An arginine on a loop beside the strands of the bacterial acyl-CoA thioesterase YigI is the most distinctive residue of the site addressed here by a 92-residue minibinder. All structures and outcomes that follow are computer predictions, not measurements.

Target sequence: MNEARIRESFARQAFMGTIGASLGRIAPGAVDITLPVQGALLQQNGFVHAGATASIADSACGYAAMTLMPEGADVLSVEFKVNLLTPAVGTTLVARAQVIRSGRTISVCRATVFAVDAHGGEKPVLEMQGTMMTVPLP

Starting binder sequence: SEEERVRRMLSYAEELLAVAEKAYAAGEPGSPEVQERVDRVIAAAEELENPEVRRAILYFFERFRERLPNGGDPDDLEDTAILIQALKFILQ

That arginine, target R104, meets binder R67 on helix 3 and D73 in the following loop. From helix 4, binder E78 and D79 form salt bridges with target R101, while I82, L83, A86 and I90 lie across the strands. Helix 3 also reaches target T105, M133 and P136. Every replacement is made in the binder and judged against the working design, the best variant so far.

Round 1 tries R67->Y + D79->E, and the pair is predicted to be tolerated, with no real gain. The tyrosine rests against target R104 without the arginine's positive charge. The longer acid at binder position 79 preserves the salt bridge to target R101 and the hydrogen bonds to the backbone of R104 and T105. The starting sequence remains the working design.

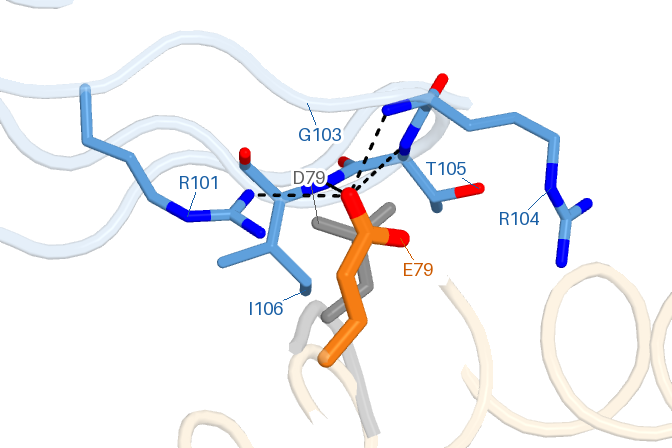
Binder D79->E beside target R101, G103, R104, T105 and I106, with the old side chain gray, the new one orange and target residues blue. In every panel, a dashed line is a polar contact in that particular model; the text follows the consensus of the predictions, so the two can differ.

In round 2, E78->A + D79->V comes out far behind in the prediction. Neither new side chain can form the salt bridges that these helix 4 acids make with target R101. The variant cannot be placed reliably, so the loss of this anchor is an inferred cause.

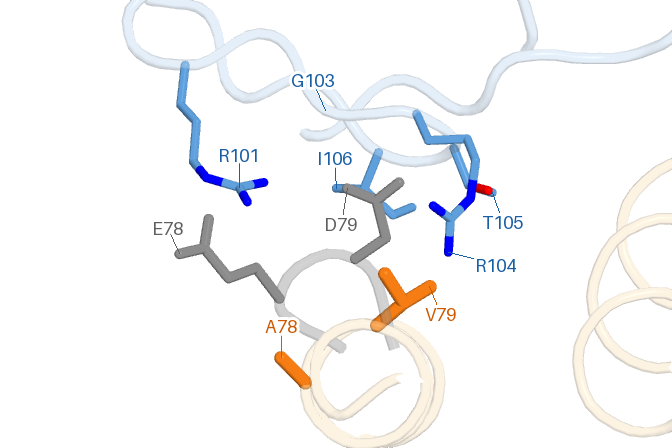
Binder E78->A + D79->V with target R101, R104, T105 and I106.

L83->E, in round 3, is predicted to be severely damaging. The helix 4 leucine sits against target I106 and M133. No dependable complex emerges with glutamate, probably because burying a charge on this hydrophobic patch is costly.

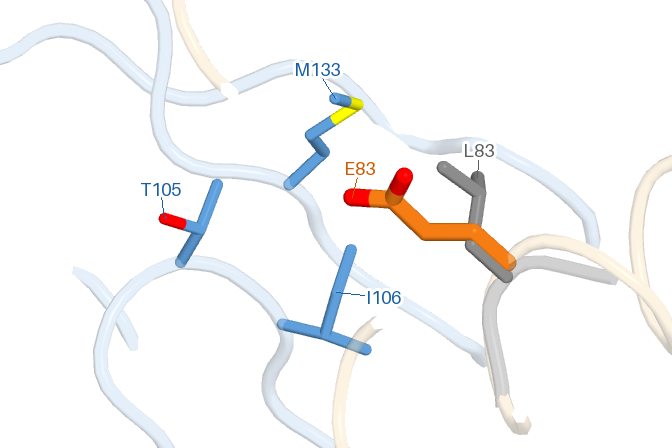
Binder L83->E, superimposed on the earlier pose, with target T105, I106 and M133.

Round 4 makes R55->K on helix 3 and leaves predicted binding about level. Lysine still touches target P136 but gives up the hydrogen bond to its backbone, which therefore seems dispensable. The arginine stays.

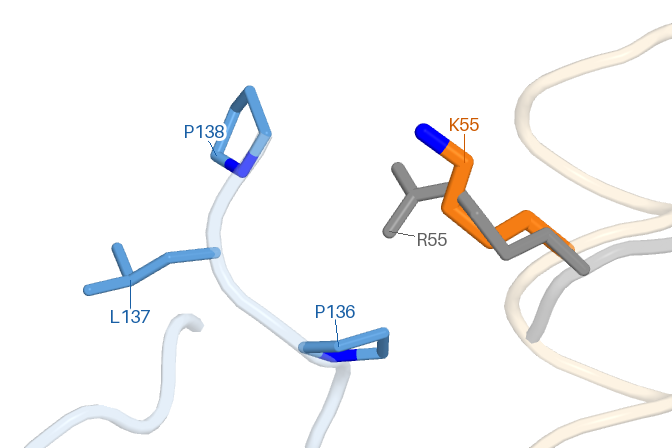
Binder R55->K near target P136, L137 and P138.

A56->L + D79->T, in round 5, is expected to reduce affinity sharply. Leucine may crowd target M133, where the alanine rests, and threonine lacks the charge to pair with target R101. With no trustworthy structure and both changes made together, blame cannot be assigned.

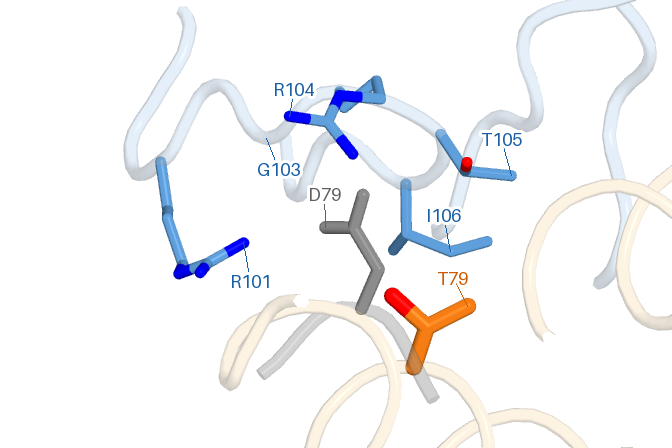
Binder D79->T with target R101, R104, T105 and I106.

Round 6 combines D73->E + D79->K and is predicted to diminish binding greatly. The binder loop keeps an acid for target R104, but position 79 turns positive where it normally pairs with target R101. Repulsion is a plausible cause, although the variant's placement is too uncertain to show it.

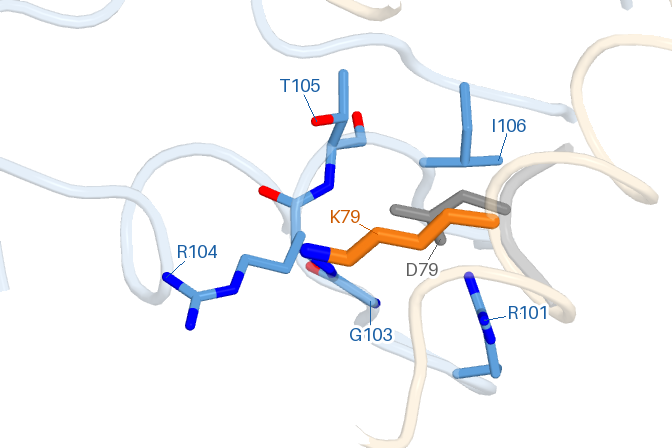
Binder D79->K, superimposed on the earlier pose, with target R101, R104 and T105.

In round 7, R67->S is predicted to boost binding greatly, and it gives a new working design. The old arginine presses a like charge against target R104, whereas serine hardly reaches it. Helix 3 also gains contacts with target R104, V135 and L137. Relief of repulsion probably helps, but the uncharged tyrosine of round 1 brings no gain, so small size may matter too, unless its partner replacement hides a benefit.

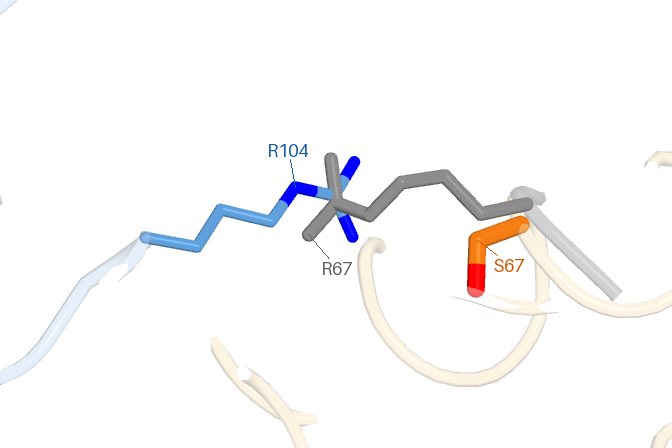
Binder R67->S beside target R104.

Y59->F, in round 8, is predicted to be tolerated but no better, and is not kept. Both rings extend from helix 3 onto target T134, V135 and P136, suggesting that the hydroxyl adds little.

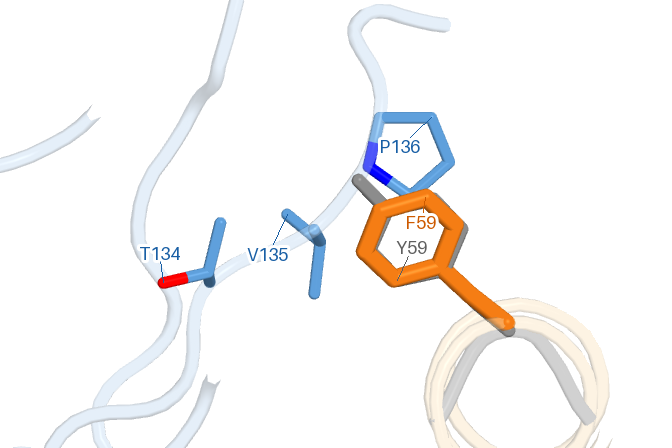
Binder Y59->F against target T134, V135 and P136.

Round 9 tests D75->E + F89->R, which comes out even in the prediction. At one end of helix 4, the glutamate keeps a hydrogen bond to the backbone of target R104 but loses the packing against it. At the other, arginine forms a salt bridge with target E79, which the phenylalanine only grazes. The working design is unchanged.

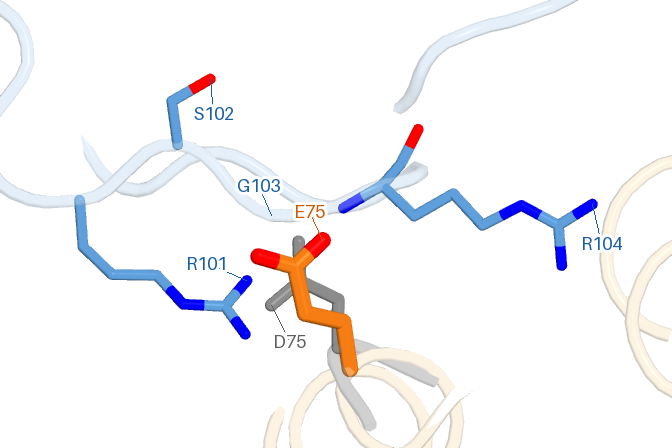
Binder D75->E with target R101, S102, G103 and R104.

F60->S + F89->R, in round 10, is predicted to be advantageous, and both replacements are carried forward. On helix 3, a ring lying on target T105 and M133 gives way to a serine that hydrogen-bonds to T105, while binder I57 now meets M133. Binder R89 again pairs with target E79. The level result of round 9 hints that the serine matters, but neither change is tested alone.

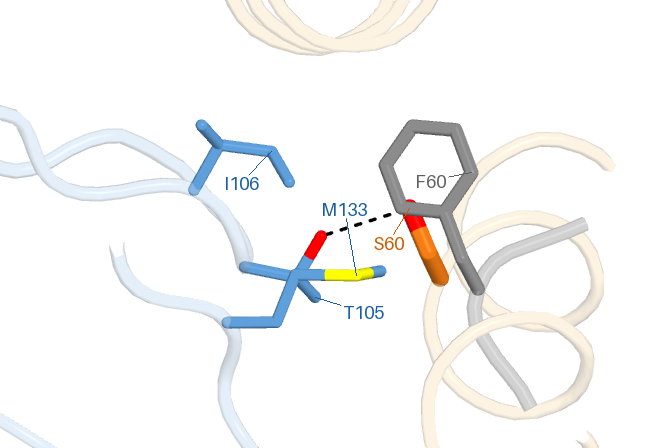
Binder F60->S near target T105, I106 and M133.

In round 11, E52->H + Y59->L comes out behind in the prediction. Histidine removes a helix 3 negative charge from beside target D74, and leucine touches the same target residues as the tyrosine: T105, T134 and P136. The contacts do not explain the decline.

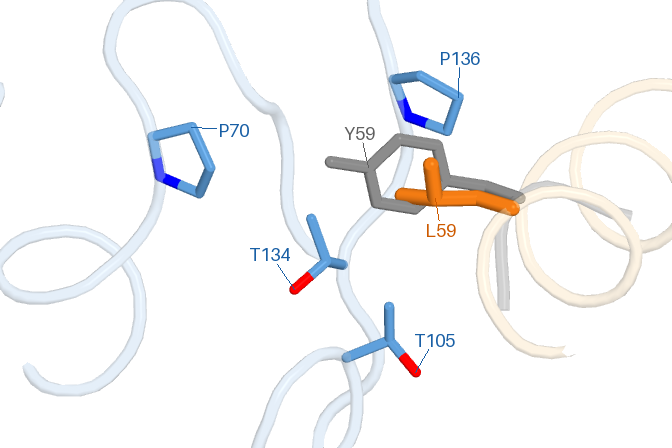
Binder Y59->L with target P70, T105, T134 and P136.

Round 12 introduces A56->I, which is expected to reduce affinity. Isoleucine reaches target V135 as well as M133, while binder E52 loses its own contact with V135. The branched side chain may wedge helix 3 out of position, so touching more of the target need not mean fitting it better.

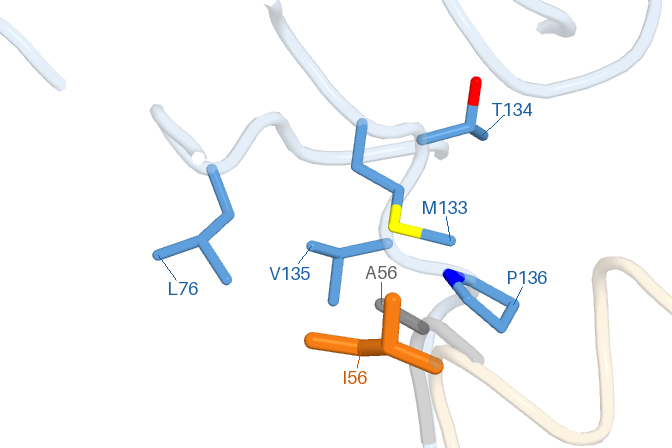
Binder A56->I among target L76, M133 and V135.

With E52->Y + D73->Y in round 13, predicted binding holds steady, and the pair is not adopted. Binder position 52 sheds its repulsion with target D74 but also its contact with L76. Position 73 stays against target R104 without the salt bridge. Gains and losses may simply cancel.

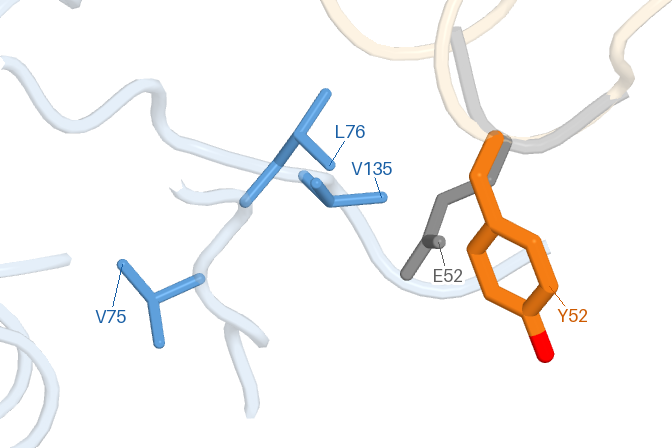
Binder E52->Y near target V75, L76 and V135.

Round 14, E52->M + D75->S, is predicted to be neutral and leaves the working design as it is. Methionine avoids the like charge of target D74 and keeps V135, but leaves L76. Serine hydrogen-bonds to the backbone of target R104, suggesting that binder position 75 can do without a charge.

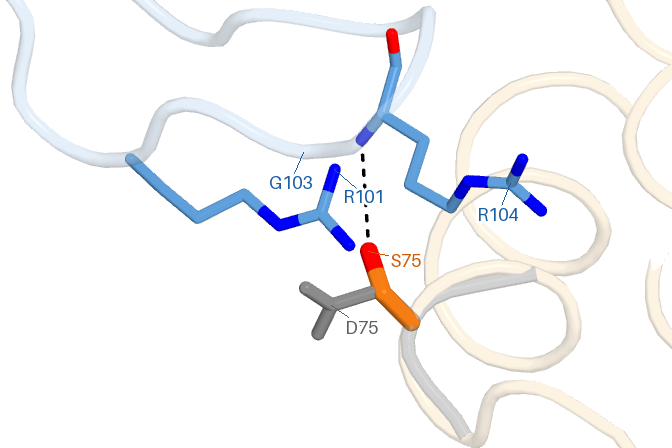
Binder D75->S with target R101, G103 and R104.

R55->V + A86->E, in round 15, is predicted to be highly damaging. Valine settles on target P136, which the arginine now only brushes. On helix 4, the glutamate gains a hydrogen bond to target T131 but puts a negative charge against target E79, where alanine has none. That repulsion is the likelier culprit, though the pairing prevents a firm conclusion.

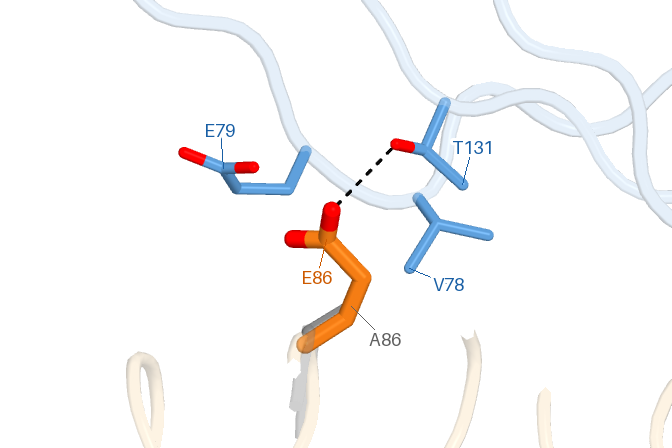
Binder A86->E beside target V78, E79 and T131.

In round 16, R63->L + D73->H is expected to enhance affinity, and the variant becomes the working design. Leucine removes another helix 3 positive charge near target R104, lying against it with a backbone hydrogen bond as well. Histidine keeps the loop's contact with R104 but not the salt bridge, and binder S67 and D75 gain hydrogen bonds to that arginine. Together, these changes appear to outweigh the lost ion pair.

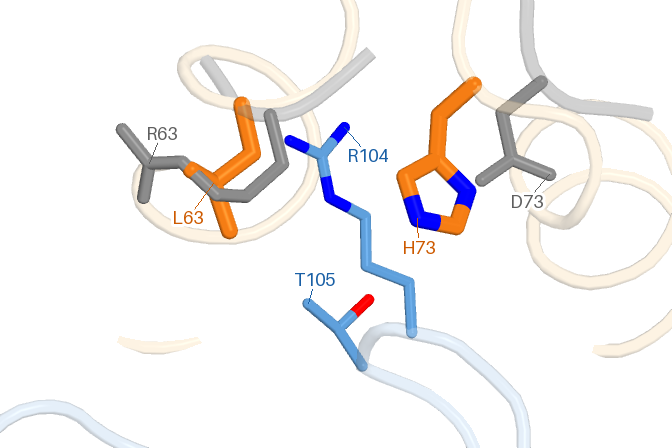
Binder R63->L + D73->H with target R104 and T105.

Round 17 applies A56->P + L63->E, which falls far behind in the prediction. Glutamate forms a salt bridge with target R104, but binder S67 loses its hydrogen bond there and D75 its packing. Proline touches target V135 in addition to M133, yet it lacks the backbone NH that a helix uses and may distort helix 3. Either replacement could contribute.

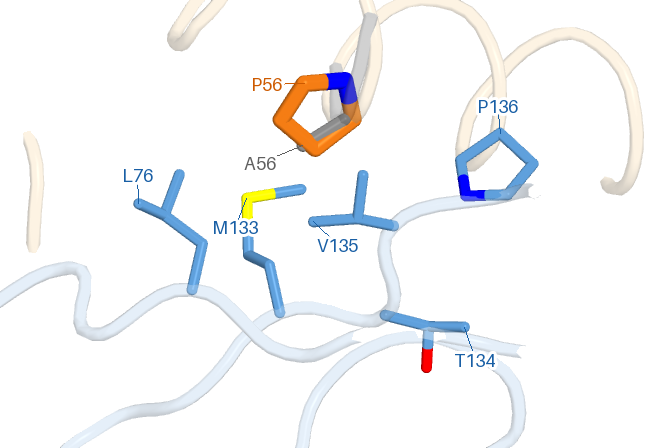
Binder A56->P among target L76, M133 and V135.

The best design overall is that of round 16, which carries F60->S + R63->L + R67->S + D73->H + F89->R and comes out far ahead of the start in the prediction, with a confidently modelled interface.

Final binder sequence: SEEERVRRMLSYAEELLAVAEKAYAAGEPGSPEVQERVDRVIAAAEELENPEVRRAILYSFELFRESLPNGGHPDDLEDTAILIQALKRILQ

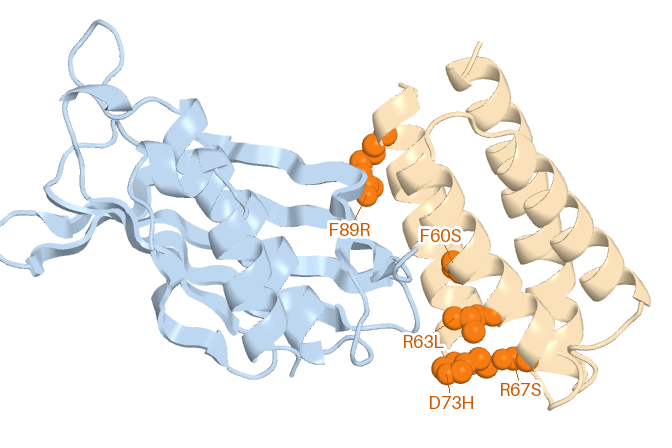
The final complex, with the target pale blue, the binder pale orange and side chains that differ from the start as orange spheres.

The predictions favor a binder anchored by helix 4, with an acid at position 79, supported by E78, to engage target R101 and the backbone of R104 and T105. Hydrophobic binder residues 82, 83 and 90 cover the strands, with L83 on target I106 and M133. Opposite target E79, the favored design has alanine at 86 and arginine at 89. Around target R104, it has serine at 67 and leucine at 63 together with histidine at 73. The rest of helix 3 does best with alanine at 56 against target M133, probably an aromatic ring at 59, and serine at 60 facing target T105.

The predictions argue against positive charge beside target R104, an acid at binder position 83 and bulk at 56. On the less direct evidence of paired replacements, they also argue against losing the acid at 79, adding one at 86 or putting proline into helix 3.